# Reading an antibody interface with carbon monoxide dehydrogenase

The starting design was an antibody Fv whose heavy chain (HC) and light chain (LC) sat against strands, loops and a helical segment of a bacterial carbon monoxide dehydrogenase. All structures and binding outcomes here were computed, and none came from an assay.

Target sequence: MKLSATYQLAATREKVFASITDPAVLQRCIDGCEKMLKTSEDSYDAHLRIGVAGLKGNYVGKVQLKDKKPPESYTLILEGKGGPGFVKGTAQIQLIAKTDQTELCCNADVQVGGLIAAIGSRLIEATAKKMMDDFFKKFAQQISTS

Starting design: VH: QVQLQESGPGLVKPSETLSLTCTVSGFSIDDDILHWVRQAPGKGLEWLGVIIGGGYRVYNTPFTSRLTISVDTSKNQFSLKLSSVTAADTAVYYCARLPDMDINHWGQGTLVTVSS VL: EIVLTQSPDFQSVTPKEKVTITCRASQSVDDFLHWYQQKPDQSPKLLIKHAYERASGIPSRFSGSGSGTDFTLTINSLEAEDAATYYCQQSFSMNATFGQGTKLEIK

Here is the predicted structure of the unmutated complex.
Amino acid sequence: MKLSATYQLAATREKVFASITDPAVLQRCIDGCEKMLKTSEDSYDAHLRIGVAGLKGNYVGKVQLKDKKPPESYTLILEGKGGPGFVKGTAQIQLIAKTDQTELCCNADVQVGGLIAAIGSRLIEATAKKMMDDFFKKFAQQISTS
Amino acid sequence: QVQLQESGPGLVKPSETLSLTCTVSGFSIDDDILHWVRQAPGKGLEWLGVIIGGGYRVYNTPFTSRLTISVDTSKNQFSLKLSSVTAADTAVYYCARLPDMDINHWGQGTLVTVSS
Amino acid sequence: EIVLTQSPDFQSVTPKEKVTITCRASQSVDDFLHWYQQKPDQSPKLLIKHAYERASGIPSRFSGSGSGTDFTLTINSLEAEDAATYYCQQSFSMNATFGQGTKLEIK
Repeated sequence: MKLSATYQLAATREKVFASITDPAVLQRCIDGCEKMLKTSEDSYDAHLRIGVAGLKGNYVGKVQLKDKKPPESYTLILEGKGGPGFVKGTAQIQLIAKTDQTELCCNADVQVGGLIAAIGSRLIEATAKKMMDDFFKKFAQQISTS
Repeated sequence: QVQLQESGPGLVKPSETLSLTCTVSGFSIDDDILHWVRQAPGKGLEWLGVIIGGGYRVYNTPFTSRLTISVDTSKNQFSLKLSSVTAADTAVYYCARLPDMDINHWGQGTLVTVSS
Repeated sequence: EIVLTQSPDFQSVTPKEKVTITCRASQSVDDFLHWYQQKPDQSPKLLIKHAYERASGIPSRFSGSGSGTDFTLTINSLEAEDAATYYCQQSFSMNATFGQGTKLEIK
């Protein structure tokens, strides 16, 4: 499943890069995130309680950063495992400087498996897009205040 | 404490419907994923099916025409019905939580014998 | 359908020896393979999740390895209480499946 989106952020690329890698910021921007722990310079563990189309579950997630070129680009390696199943993916993030703003381009390739697949690909895609949009809406609000 | 307990008749006649209930305590079933697994005497484990959030059901392919899994959230119970049983359906039946986390709970199992 | 084939079916073992049990999947399950122990007249007990992660309270003599199609459960320095039947199970697909089991007996 492929997802792509572009977001306009009222911050410099440096602030965006610093904020999007801050576990406290990530925890506030992810619905259902109960814990976000930085485990190394480039790695995070997350504990989530989320519902997807009526599939409620507890998930443990891992996020790794690769191919970093601060402040302009990086790759996220995503893995989530829970009772309903699993999510695996990569997300390419590019930050393009604008006057007093940053354009964030996200291109993700995501695989779901286990029992999550039972709800169907169309609903999964719609839910994933909504979760991504909700994250970046909250993130944009978070970084514009300080 | 989390507990799962199977209940139902221990003897079912051929061609009738096997009916079992799993009573759950220590968690709400509408927040979890609940499996039925069986084991014929001296044989291995056989996964039957699952009920997942909001009432989605997945049944193992050989059982799709005979198996029904349902929930009663007000009683914190989920149920198994297996129609048109034969002697091959004689087994110990387990209800279980099989999440990928450190949470793994099985009922004690109940023997159902299919015999005339 | 994903078929899991365990080897051996039976093994008679001496305490303190190293024991290996294998599970082969008919197609890749990545690391979504789990190991259970079942003693006579008991419910199965989770030992290893996701190929290599010990479940809570499981002794360190149990370890798992592999990915894709070939997986191994290892018991280093077998104890008498480890006499049981061992099952692999995959969660890669919607239809969970179990291997046929491996029974360990103590000499």

Residues are numbered sequentially along each chain, not by an antibody scheme. In the starting model, HC I33, V50 and I52 gathered around target L115, while HC Y56 and LC M94 covered the neighbouring helical residues, target A117 to I119. LC F32 and F92 lay against target F86, and the backbone of LC F92 formed a hydrogen bond with that of target G114.

Salt bridges joined HC D31 to target K56, LC D30 to target K88, and LC D31 to target K81. Each mutant was built on and compared with the template, meaning the best design up to that point.

## The lysines facing CDR-L1 and CDR-H1

The first mutant carried LC D31→E and was expected to be a much stronger binder than the start. The aspartate had paired with target K81, whereas the glutamate reached both K81 and K88. Its extra methylene probably placed the same negative charge better between the lysines, although the like charge of target E79 remained close. This mutant became the template.

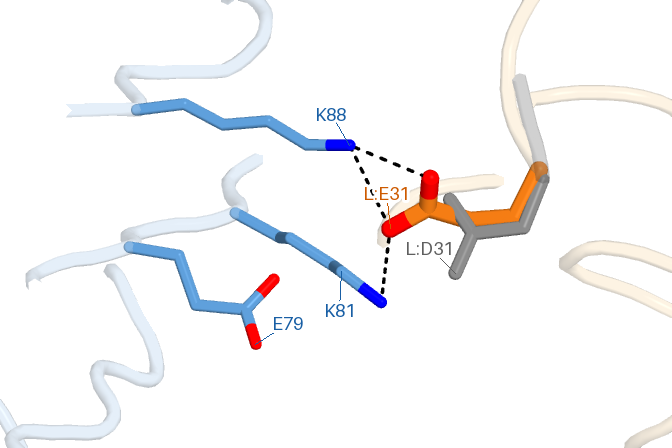
LC D31→E beside target E79, K81 and K88, with the old side chain in gray, the new one in orange and target residues in blue. Each close-up shows one of several predicted models, with close polar atoms joined by dashes; the text counts only contacts that most of the models share.

Combining HC D31→S with LC H50→V gave a mutant predicted to bind far more weakly. In the template, HC D31 only grazed target K56, and LC H50 rested against target K81. The mutant could not be placed reliably on the target. Losing a negative charge near a lysine or losing the histidine's packing might have mattered, but the effects could not be separated. Neither change was kept.

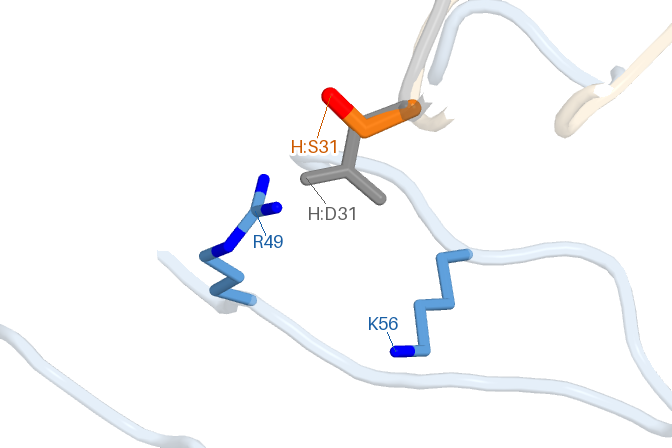
HC D31→S, with the mutant laid onto the earlier design's pose, near target R49 and K56.

With LC E31→K, a much weaker binder was expected. The change put a positive charge where glutamate had bridged target K81 and K88, and no dependable binding arrangement emerged. Repulsion from the lysines plausibly outweighed any attraction to target E79. The template retained its glutamate.

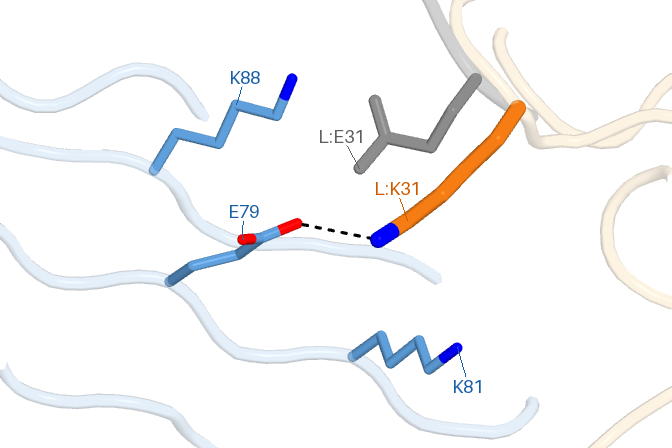
LC E31→K with target E79, K81 and K88.

The next mutant paired HC D100→K with LC D30→W, and its predicted binding was far weaker. HC D100 had lightly touched target G82 and G83, while LC D30 had formed a salt bridge with target K88. The mutant's position on the target was uncertain. Together the changes removed acidic groups and added positive charge and bulk opposite a lysine-rich surface, any of which could have hurt. Both were dropped.

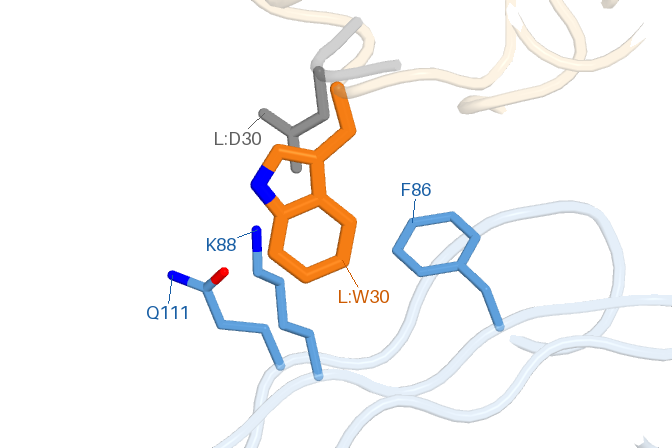
LC D30→W alongside target F86, K88 and Q111.

## CDR-L3 and CDR-H2 around the helix and nearby strands

HC Y56→I together with LC F92→Y was expected to make a stronger binder. The HC tyrosine had leaned on target I119, and the isoleucine made only glancing contact with target A53, A118 and I119. LC Y92 preserved the packing against target F86 and the backbone bond to target G114, and added a hydrogen bond to target Q111. Tyrosine offers a hydroxyl without giving up the aromatic ring, which may have helped, though neither change was tested alone. Both entered the template.

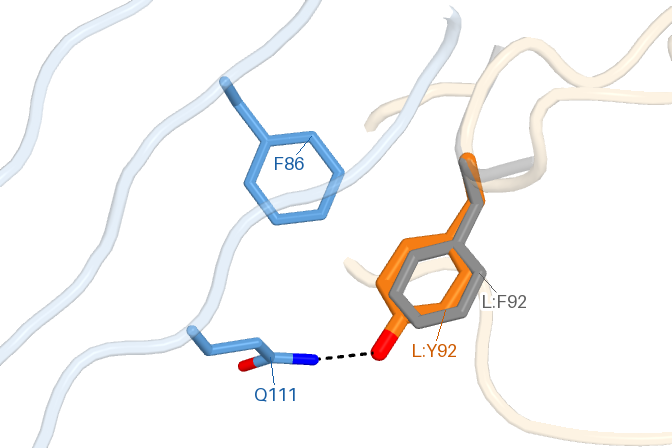
LC F92→Y next to target F86 and Q111.

A mutant with HC G53→Y and LC M94→Y was expected to bind about as well as the template. Where the glycine had merely brushed target G54, HC Y53 lay against target K56 and hydrogen-bonded to its backbone. However, HC I52 lost its contact with target L55, and LC Y94 kept the methionine's contacts with target L115 and A118 but not A117. Gains and losses may have cancelled, and the template stayed as it was.

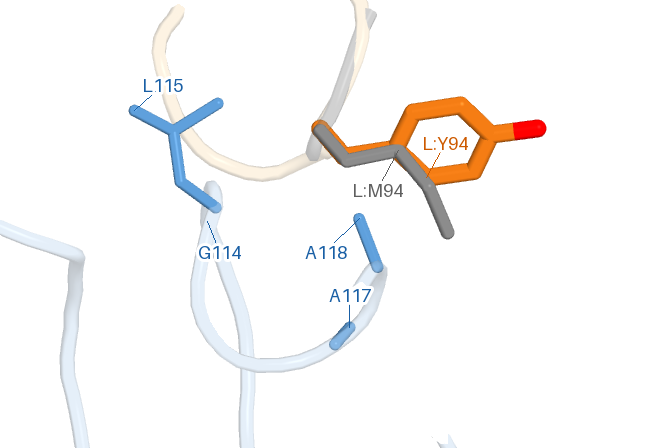
LC M94→Y among target G114, L115, A117 and A118.

When HC D100→T was joined with LC Y92→T, predicted binding fell sharply. HC D100 had rested against target G83, and LC Y92 had engaged target F86, Q111 and G114. The mutant had no reliable placement from which to read new contacts. A short, branched threonine seemed unlikely to replace the tyrosine's ring and reach, but this pair alone could not show which change was responsible. Neither was adopted.

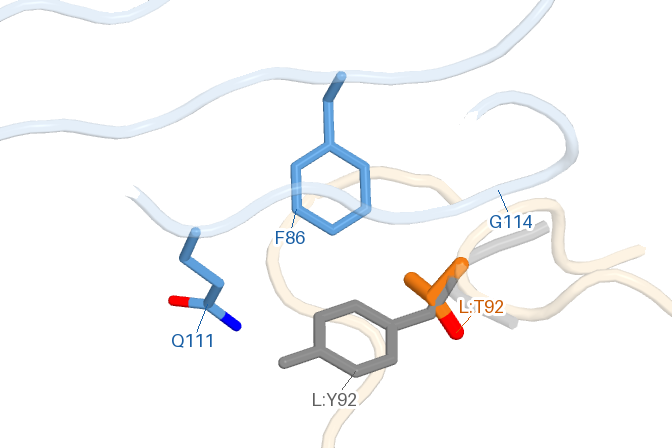
LC Y92→T with target F86, Q111 and G114.

LC S93→L left predicted binding essentially unchanged. Serine and leucine alike made only marginal contact with target G114. A larger hydrophobic side chain generally helps when it has a surface to bury itself against, and this one apparently found none. Serine was retained.

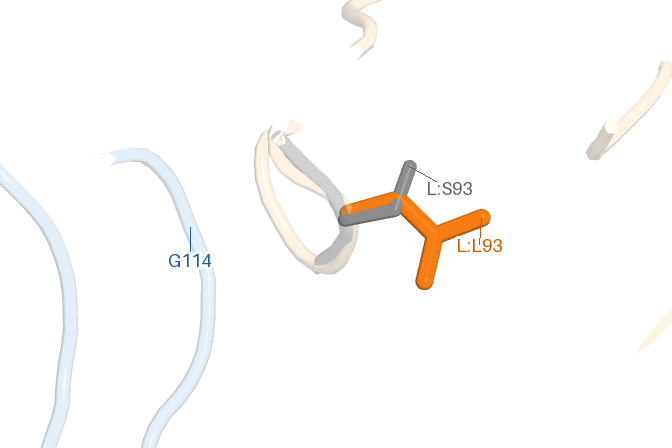
LC S93→L near target G114.

HC I56→A produced what was expected to be a weaker binder. The isoleucine's contacts with target A53, A118 and I119 had been faint, but alanine made no consistent contact at all, and LC M94 also lost its packing against target L115. The larger side chain may therefore have helped seat the antibody around the helix. Isoleucine stayed in the template.

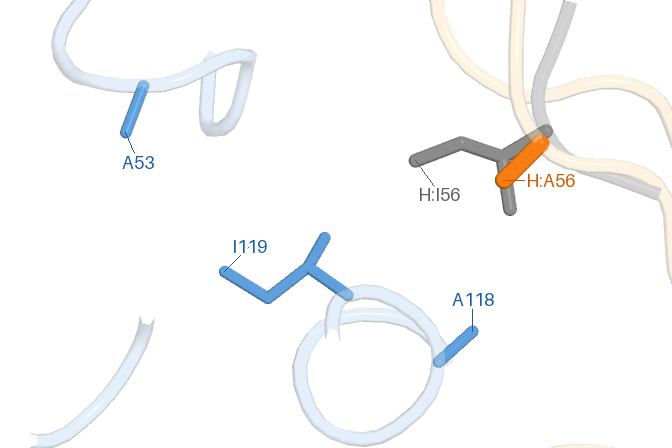
HC I56→A with target A53, A118 and I119.

For LC Y92→N, the prediction was weaker binding. Asparagine still lay against target F86 and kept the backbone bond to target G114, but the hydrogen bond to target Q111 disappeared. Although polar, it was probably too short to reach that partner. The change was not carried forward.

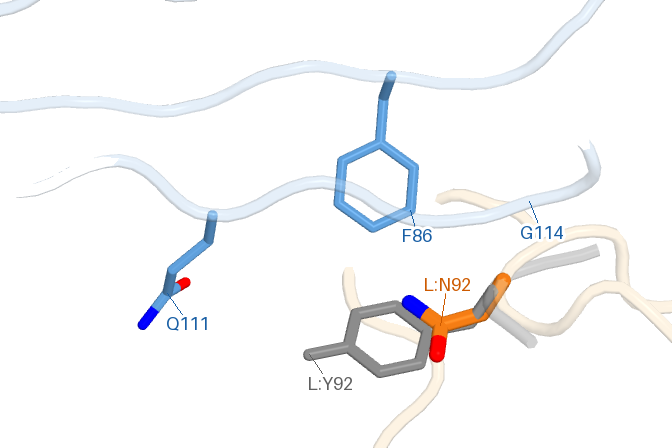
LC Y92→N beside target F86, Q111 and G114.

The mutant bearing HC G53→Q and LC H50→Y was expected to be a stronger binder. In place of glycine's slight contact with target G54, HC Q53 packed against target L55 and hydrogen-bonded to the backbone of target K56. LC H50 had no persistent contact in this template, whereas the tyrosine settled against target K81. Elsewhere, HC D100 lost its packing with target G83. An amide suits exposed backbone, and an aromatic ring can cover a lysine's hydrocarbon stem, so either change could have contributed. Both were kept.

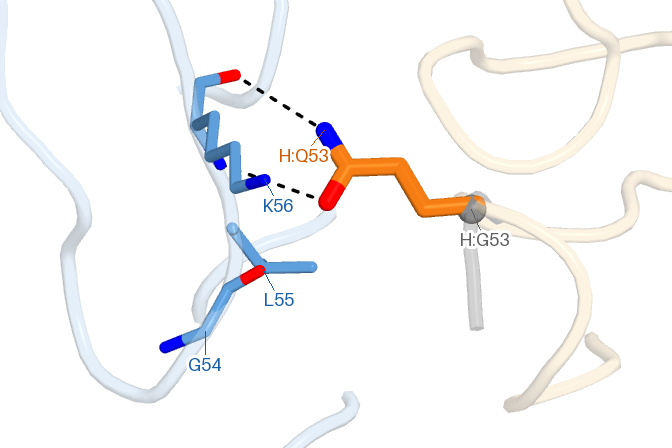
HC G53→Q beside target G54, L55 and K56.

LC M94→P made little difference to predicted binding. Methionine had covered target L115, A117 and A118, while proline retained only A118. The contacts did not explain why that loss was tolerated, and methionine remained.

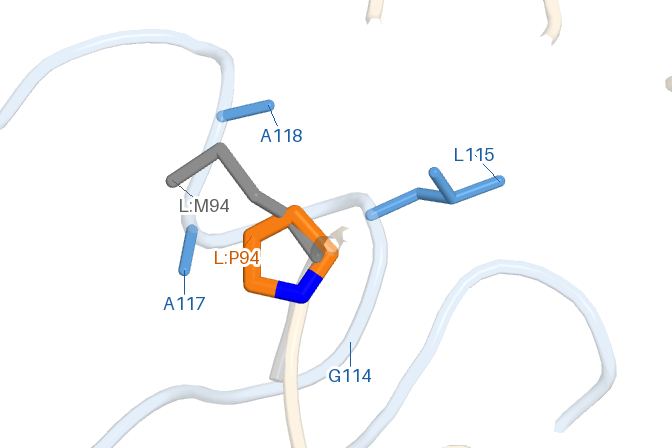
LC M94→P among target G114, L115, A117 and A118.

## The glycine-rich turn and the surfaces flanking it

With HC L98→Q, the design was expected to be a stronger binder. Leucine had only skimmed target G83, but glutamine formed a hydrogen bond to its backbone. A glycine-rich turn offers mostly peptide groups, which probably suited an amide better than a hydrocarbon. Other contacts shifted too: HC D31 regained its salt bridge with target K56, HC M101 gained packing against target G85 and F86, and HC I52 lost contact with target L55. This mutant became the template.

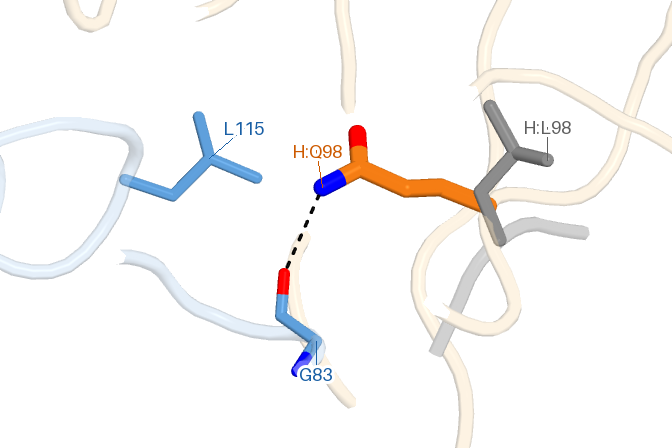
HC L98→Q near target G83 and L115.

LC Y92→L was predicted to weaken binding. Leucine preserved the packing with target F86 and the backbone bond to target G114, but could not hydrogen-bond to target Q111. Polar asparagine and nonpolar leucine had now lost the same bond with the same outcome, suggesting that tyrosine's combination of ring and hydroxyl mattered. The template kept it.

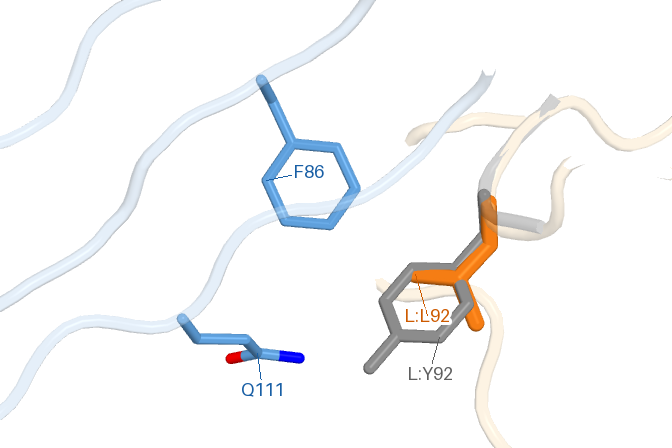
LC Y92→L next to target F86 and Q111.

Pairing LC E31→Y with LC S91→N gave a mutant expected to be a weaker binder. The tyrosine lay against target K81 and removed the like charge near target E79, but gave up the salt bridge to target K88. LC F32 also lost its packing with that lysine, and LC E53 lost a salt bridge to target K81. LC N91, like the serine, scarcely reached target G114. Disruption around the lysines seemed the likelier cause, though the changes were not separated. Both were discarded.

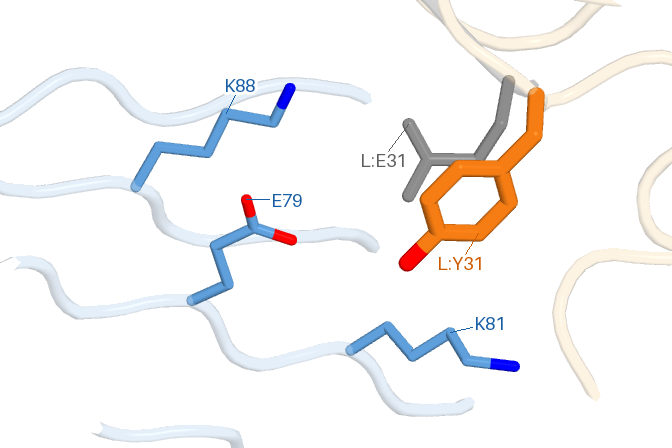
LC E31→Y with target E79, K81 and K88.

On its own, HC D100→T left expected binding about level with the template. Both side chains made only light contact with target G82 and G83, so the charge appeared dispensable. This pointed to LC Y92→T as the main problem in the earlier double threonine mutant, although the template had since changed. Aspartate was retained.

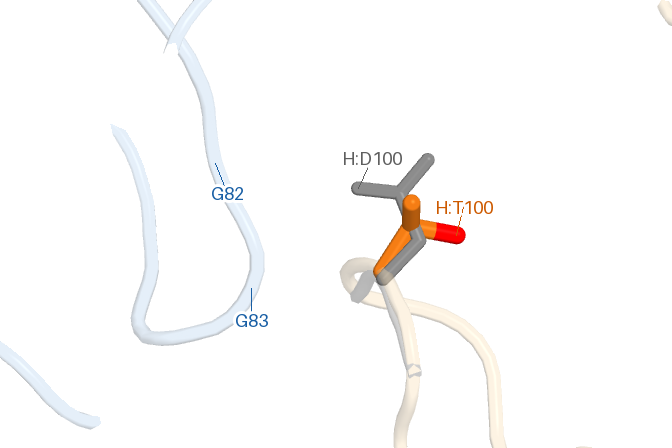
HC D100→T near target G82 and G83.

HC D31→N combined with HC V50→Y was expected to be a far weaker binder. The neutral asparagine lost the salt bridge to target K56 and only grazed it. The tyrosine packed against target L115, as valine had. The lost charge pair or crowding by the larger ring could have contributed, but the contacts did not settle why the drop was so large. Neither change was kept.

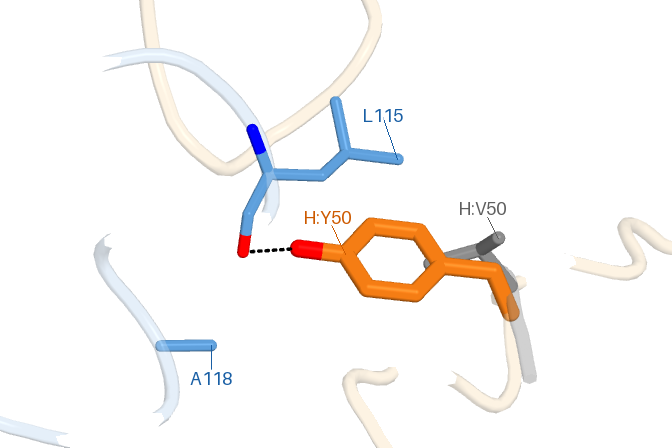
HC V50→Y beside target L115 and A118.

## The interface as a whole

The best design carried HC G53→Q, Y56→I and L98→Q with LC D31→E, H50→Y and F92→Y. It was expected to be a much stronger binder than the start, and its interface was modelled with confidence.

Final design: VH: QVQLQESGPGLVKPSETLSLTCTVSGFSIDDDILHWVRQAPGKGLEWLGVIIQGGIRVYNTPFTSRLTISVDTSKNQFSLKLSSVTAADTAVYYCARQPDMDINHWGQGTLVTVSS VL: EIVLTQSPDFQSVTPKEKVTITCRASQSVDEFLHWYQQKPDQSPKLLIKYAYERASGIPSRFSGSGSGTDFTLTINSLEAEDAATYYCQQSYSMNATFGQGTKLEIK

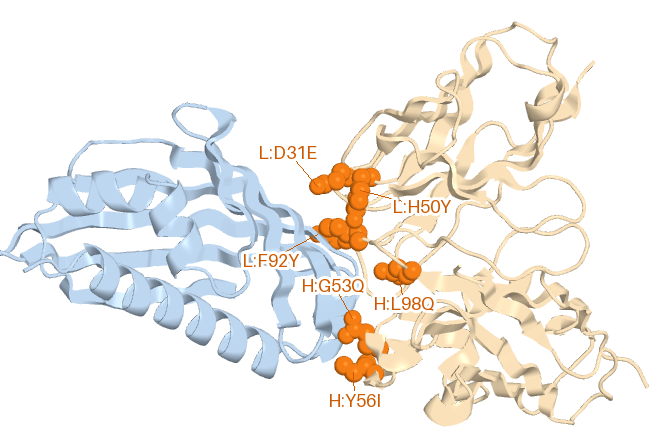
The whole final complex, with the target in pale blue, the binder in pale orange and side chains that differ from the start as orange spheres.

The predictions favored acidic side chains opposite the target's lysines. In the final model, HC D31 paired with target K56, LC D30 and E31 with target K88, and LC E53 with target K81, against which LC Y50 also lay. At LC position 31, glutamate was strongly preferred to both the shorter aspartate and lysine.

Around the target's helix, the favored design kept a nonpolar cover, with HC I33, V50 and I52 and LC M94 surrounding target L115, and HC I56 meeting target A118 and I119. Target F86 was met by HC M101, LC F32 and LC Y92, whose side chain also reached target Q111. Exposed target backbone was matched by glutamines, HC Q98 at target G83 and HC Q53 at target K56, though only the former was tested alone.

The predictions argued against positive charge facing the lysines, against shrinking HC I56 to alanine, and against replacing LC Y92 with smaller side chains. Every mutant that removed the negative charge from HC D31, LC D30 or LC E31 was expected to bind more weakly, although most carried a second change. HC D100, LC S93 and LC M94 were more forgiving, each accepting a single change with no clear predicted gain or loss.